Designing a minibinder against a RelE/ParE family toxin

How does a small protein grip a surface crowded with charges? The site on this target, a type II toxin-antitoxin RelE/ParE family toxin from a Chloroflexota bacterium, spans helices and a neighboring stretch of sheet, with acidic and basic side chains close together. Water already solvates these groups well, so a binder has to compensate for the water it displaces. Every structure and outcome here is computed, and no binding has been measured.

Target sequence: MPTQVDSSEAFDKESRRLNRRFPSLEAEIDRLTTQLEQDARPGVKLAGIGYEAYKVRLPNRSARRGKSGGFRVIYQEKSGRLVLLLLLYSKTERADIPNDVIIRVIEEFG

Starting binder, a helical protein of 83 residues: MSEAERLEELRREVARLYAEARELARRASPEAARYFEENFAGGGWRRLAREYARREGVSFLEAKRLVGREVVERARERERRNR

Structure prediction before any mutation:
């Protein structure tokens, strides 16, 4: 059975906000979802937090030039068949989210 | 046509449907545009597609296409009636 992918309310709220300015973001989320359904786990596994969570970069294809500042997604494998997209943010708007904040999000929405 | 080419073509169609649904909502009214952004763009389309895919046994992208085609078609029909 393929991996199911769902998303937190926080992820969805931020995706709505960013999609208004960067309409290509929705396609990048779809690409990530397809990879996860096919059991790929792109990005970097977060070490030492007690949960199976990953941070992955998505390109900003709406940007007009080669400016840095893509998007970051934090996702958690909740079981071998369920992945939850937890957090989404723009690198140009925010610093990386520290692990203790990620843990708190997992425990609130997990 | 390879499966990779088929998936990419499907992804492009889904992106086109999204853009069209968004534009149709913007043309209809500020209220319709807000509804699209709050309910469809904010994860609603993905959630509906996941539910549909689970029930019907189709892939996520196929389900997203079917949901998107329905949304666009209903929006086009509304625009025609308002002429």

Each round mutates the running best and is judged against it.

Q: What happens when the starting binder receives R11V/F60T?

A: The pair is expected to hurt badly. The binder's Arg11, in helix 1, sits near the like-charged target Arg31, while Phe60, in helix 4, rests on target Asp30 and Thr33. The variant has no reliable pose, and the damage cannot be assigned to either mutation.

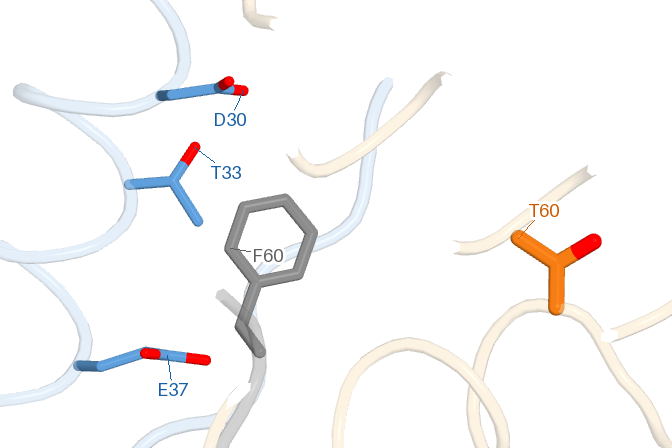
F60T, laid onto the earlier pose, near target Asp30, Thr33 and Glu37, with the old side chain gray, the new one orange and target residues blue. In every panel, a dashed line is a polar contact in that particular model; the description keeps to bonds found in a majority of the models.

Q: How does Y18H/G43R fare?

A: It underperforms by a wide margin in silico. The binder's Tyr18, in helix 1, lies against target Glu26, and its loop residue Gly43 grazes target Asp12. An arginine near an aspartate looks attractive, but replacing glycine also adds bulk and restricts the backbone. No convincing pose emerges, and either change could be responsible.

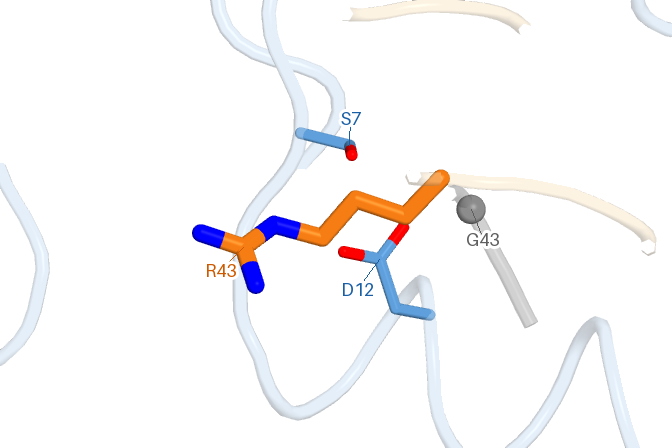
G43R with target Ser7 and Asp12.

Q: What does E37Y/K64T do?

A: It is predicted to be severely damaging. The binder's Glu37, in helix 2, only brushes target Arg16 and Arg20, whereas Lys64, in helix 4, forms salt bridges with target Glu26 and Asp30. Losing that lysine is a plausible cause, though it is not isolated here and the variant cannot be placed with confidence.

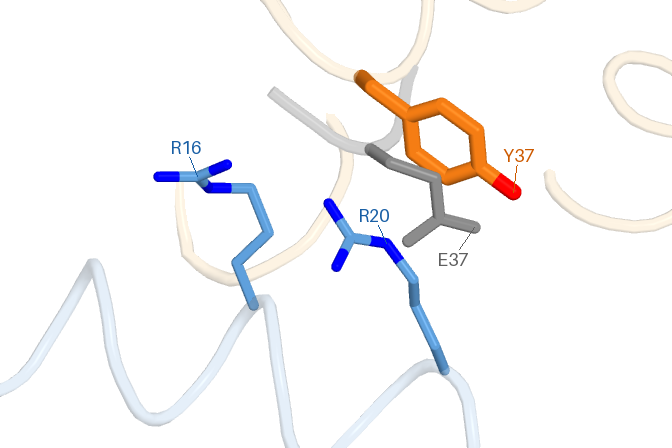
E37Y, laid onto the earlier pose, with target Arg16 and Arg20.

Q: What comes of R11Y/Y18S?

A: This variant greatly outperforms the start in silico and becomes the running best. The binder's Tyr11 now packs on target Arg31, replacing a likely repulsion with a neutral ring. Ser18 gives up the contact with target Glu26, and binder Arg54 comes to rest on target Gln4. The new packing is an appealing explanation, but the gain belongs to the pair.

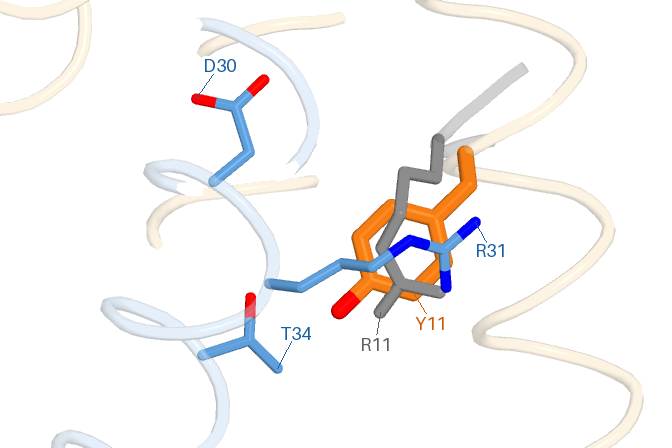
R11Y with target Asp30, Arg31 and Thr34.

Q: What is the effect of R50M?

A: It is predicted to be advantageous and is carried forward alongside R11Y/Y18S. In binder helix 3, Arg50 hydrogen-bonds to the target's Val5 backbone and Ser7 and leans on Asp6. Met50 instead lies against Val5 and Asp6. Binder Arg47 picks up a salt bridge to target Asp6 and a hydrogen bond to the Ser7 backbone, while Gly42 replaces Glu38 as a backbone partner for target Arg16. Methionine may suit this strand because it supplies nonpolar packing and leaves the polar groups to Arg47.

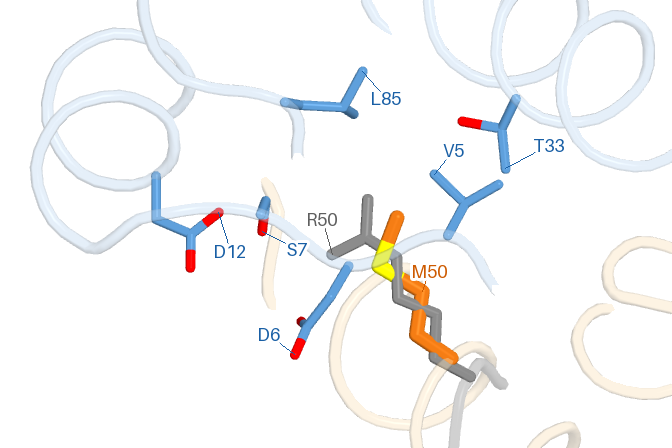
R50M with target Val5, Asp6, Ser7, Asp12, Thr33 and Leu85.

Q: How does Y11K compare with the running best?

A: It is expected to hurt. In the running best, binder Tyr11 packs on target Asp30 and Arg31 and hydrogen-bonds to Thr34. Lysine loses all this and puts a positive charge back beside Arg31, whose salt bridge with binder Glu8 also disappears. This suggests that the tyrosine matters in its own right.

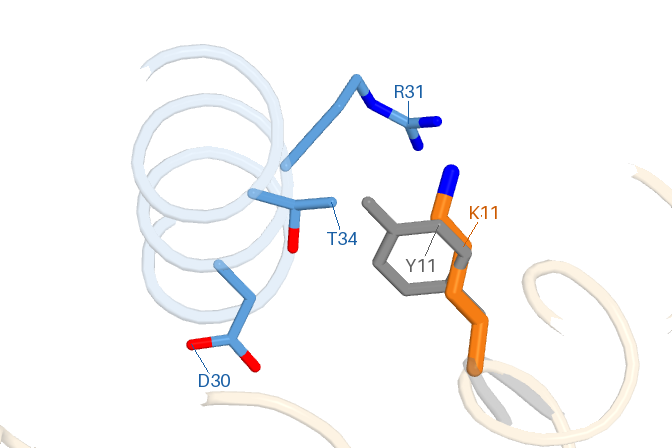
Y11K with target Asp30, Arg31 and Thr34.

Q: What happens with K64M?

A: A large loss is predicted. Methionine has roughly the reach of binder Lys64 but no charge, so the salt bridges to target Glu26 and Asp30 give way to a glancing touch on Asp30. Binder Arg46 trades target Asp12 for Asp30, and Gly43 gains a backbone hydrogen bond to target Glu26, but Leu7 and Gly42 lose their contacts with target Thr34 and Arg16. The acidic patch appears to need the lysine's charge.

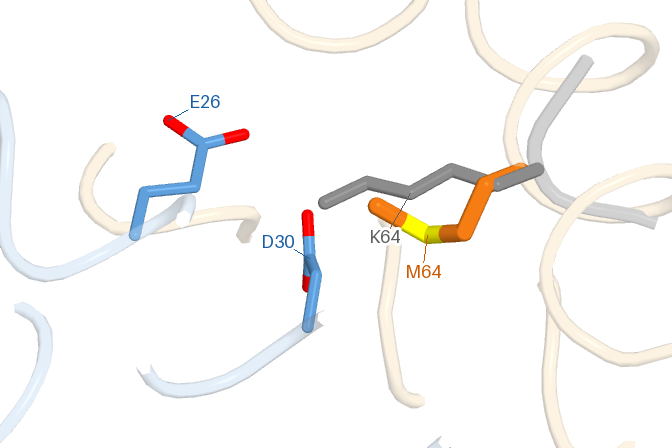
K64M with target Glu26 and Asp30.

Q: What does F60L bring?

A: It underperforms in silico. Like Phe60, binder Leu60 contacts target Thr33 and hydrogen-bonds through its backbone to Glu37, but it no longer covers Asp30. Binder Leu61 takes up that contact, while Gly42 loses its bond to target Arg16. The broad ring probably fits this helix face better than a branched chain.

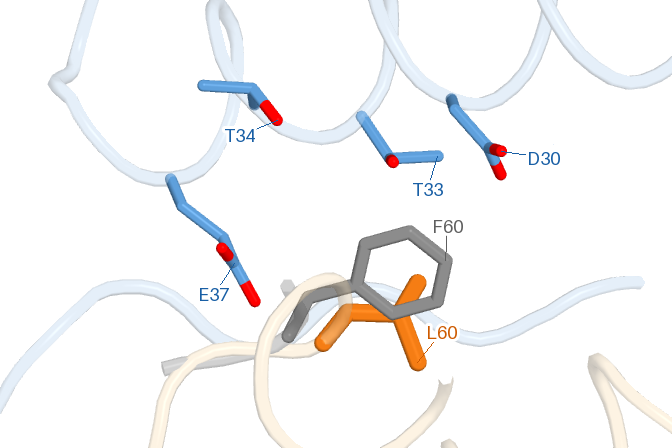
F60L with target Asp30, Thr33, Thr34 and Glu37.

Q: How does Y11V turn out?

A: The mutation is predicted to be damaging. Binder Val11 packs on target Ala27 and Arg31 but lacks tyrosine's contacts with Asp30 and Thr34. Binder Gly42 and Arg46 also lose hydrogen bonds around target Ser15, despite new contacts at target Gln4 and Ser7. Since valine is neutral too, tyrosine seems to offer more than the absence of charge, probably its reach and hydroxyl.

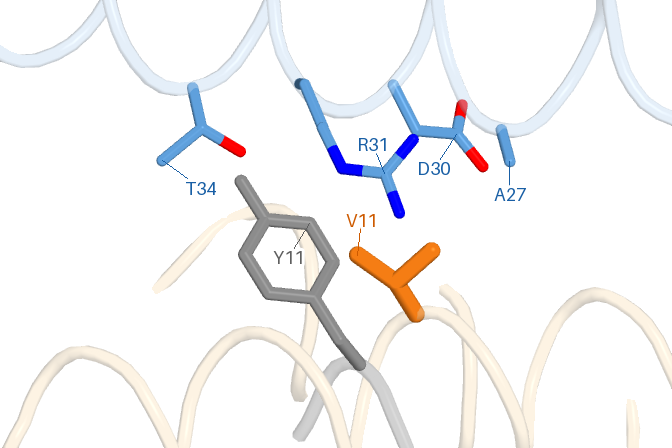
Y11V with target Ala27, Asp30, Arg31 and Thr34.

Q: What follows from V14Y?

A: It is expected to hurt considerably. Binder Val14, in helix 1, makes only marginal contact with target Asp30, and the tyrosine variant has no dependable pose. There may be no room for a ring, though the contacts cannot establish this.

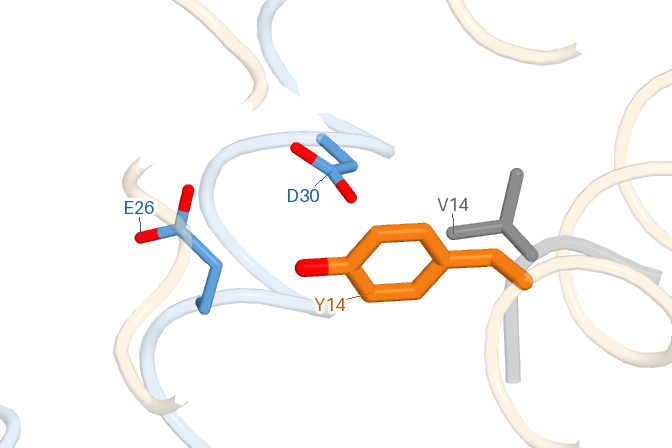
V14Y, laid onto the earlier pose, with target Glu26 and Asp30.

Q: What does N39R do?

A: It is predicted to be tolerated, with no real change, and is not kept. Binder Asn39, in helix 2, skims target Arg16, and Arg39 places a like charge near it. Perhaps the flexible side chains remain solvated enough to soften the repulsion.

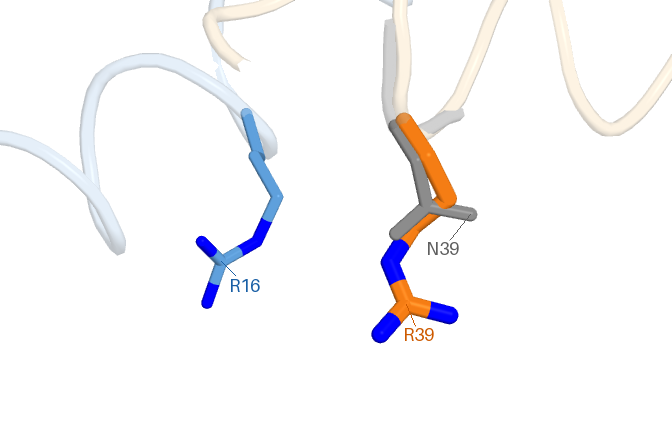
N39R with target Arg16.

Q: What is the result of R47F?

A: The variant drastically underperforms in silico. Binder Arg47, in helix 3, bridges target Asp6 and Asp12 and hydrogen-bonds to the side chain and backbone of Ser7. Phenylalanine offers neither charge nor hydrogen-bond donors on its side chain, which likely explains why no credible pose remains.

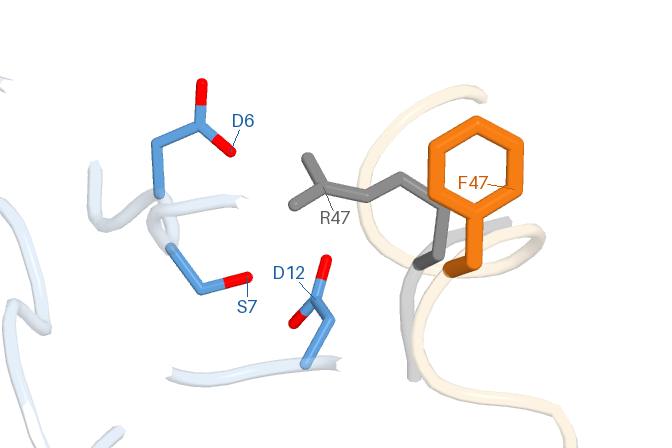
R47F, laid onto the earlier pose, with target Asp6, Ser7 and Asp12.

Q: How does E8Y fare?

A: Heavy damage is predicted. Binder Glu8, in helix 1, forms a salt bridge with target Arg31, and with tyrosine there the pose becomes uncertain. Arg31 apparently benefits from a counter-charge at position 8 as well as a ring at position 11.

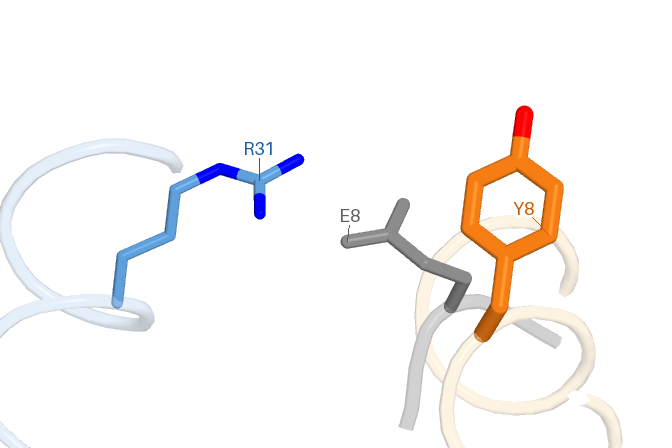
E8Y, laid onto the earlier pose, with target Arg31.

Q: What about A41I?

A: It is expected to hurt. Binder Ala41, in helix 2, lightly touches target Asn19 and Glu26, and isoleucine only grazes Glu26. The adjacent Gly42 loses its backbone hydrogen bond to target Arg16, so the substitution may disturb how this end of the helix sits.

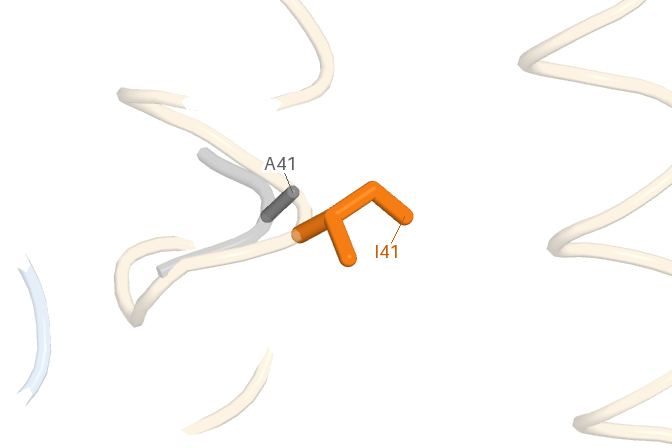
A41I, with no target residue close enough to be drawn.

Q: What happens with R46M/K64R?

A: The pair is predicted to be highly damaging, leaving no trustworthy pose. Binder Arg46, in helix 3, pairs with target Asp12 and Glu26, hydrogen-bonds to Ser15 and lies against Ile29. Methionine could mimic only the packing, while Arg64 keeps the lysine's charge but changes its shape. Losing Arg46 is a reasonable suspect, but the mutations are not separated.

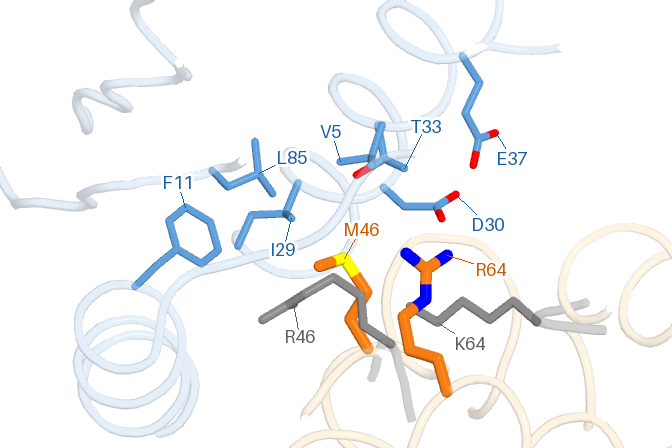
R46M/K64R with target Val5, Phe11, Ile29, Asp30, Thr33, Glu37 and Leu85.

Q: What does A41S produce?

A: It strongly underperforms in silico. Binder Ser41 brushes target Arg16 instead of Asn19 and Glu26, and binder Leu7 leaves target Thr34. These changes do not explain so large a loss. Serine and isoleucine both favor helices less than alanine, which might contribute.

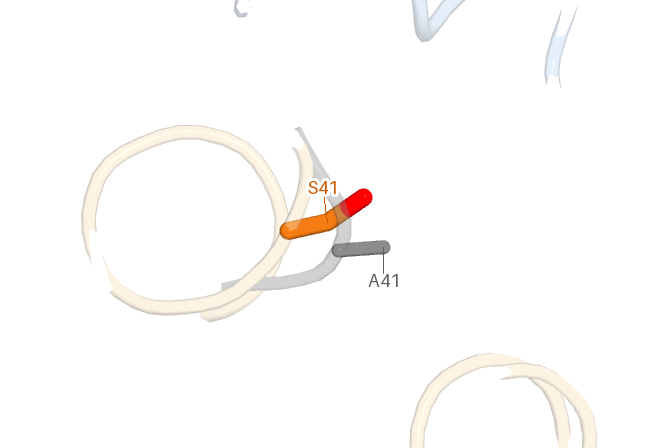
A41S, with no target residue close enough to be drawn.

Q: How does Y11V/F60Y compare?

A: It is expected to hurt a great deal. The pose shifts: binder Val11 has no lasting contact, and Tyr60 just reaches target Ser7, having left Asp30, Thr33 and Glu37. Binder Gly42 loses its bonds to target Ser15 and Arg16. Y11V alone costs less, hinting that the added hydroxyl at position 60 is unwelcome, at least in this combination.

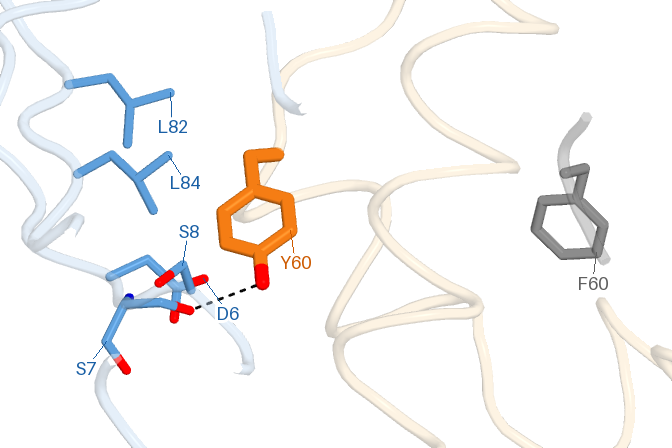
F60Y, with the old binder laid onto the new pose, showing target Asp6, Ser7, Ser8, Leu82 and Leu84.

Q: What comes of E8Y/Y11K?

A: The combination is predicted to be very damaging. Neither binder Tyr8 nor Lys11 holds a stable contact, so the salt bridge and ring packing at target Arg31 both vanish, and binder Leu7 loses target Thr34. This agrees with the predicted cost of each mutation alone.

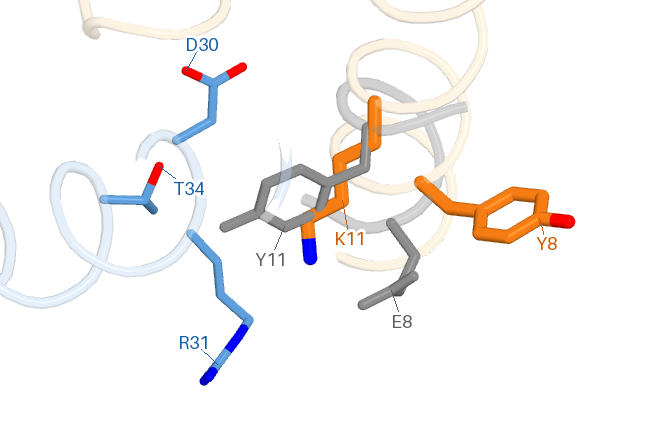
E8Y/Y11K with target Asp30, Arg31 and Thr34.

The best design overall is R11Y/Y18S/R50M, which far outperforms the start in silico and has a confidently predicted interface.

Final sequence: MSEAERLEELYREVARLSAEARELARRASPEAARYFEENFAGGGWRRLAMEYARREGVSFLEAKRLVGREVVERARERERRNR

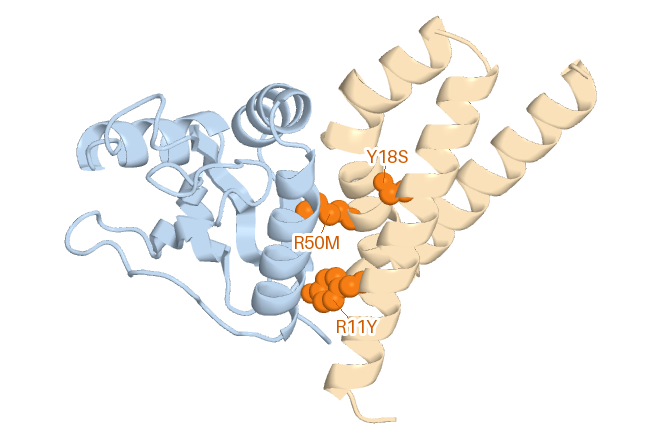
The final complex, with the target pale blue, the binder pale orange and side chains that differ from the start as orange spheres.

The predictions favor a binder that answers the target's acids with well-placed positive charges: Arg47 for target Asp6 and Asp12, Lys64 for Glu26 and Asp30 and, on less direct evidence, Arg46 for Asp12 and Glu26. Target Arg31 is best met by the acidic Glu8 and the neutral ring of Tyr11, whose hydroxyl can reach target Thr34.

Around these charges, the models prefer Phe60 over target Asp30 and Thr33, and the flexible, nonpolar Met50 along target Val5 and Asp6. Binder Leu7 and Arg54 add packing on target Thr34 and Gln4, and the Gly42 backbone bonds to target Ser15, Arg16 and Asn19, though these positions are not mutated. The predictions argue against neutralizing Glu8, Arg47 or Lys64, placing a positive charge at position 11, shrinking either ring or putting a bulky ring at position 14. They also favor keeping Ala41, even though it hardly meets the target.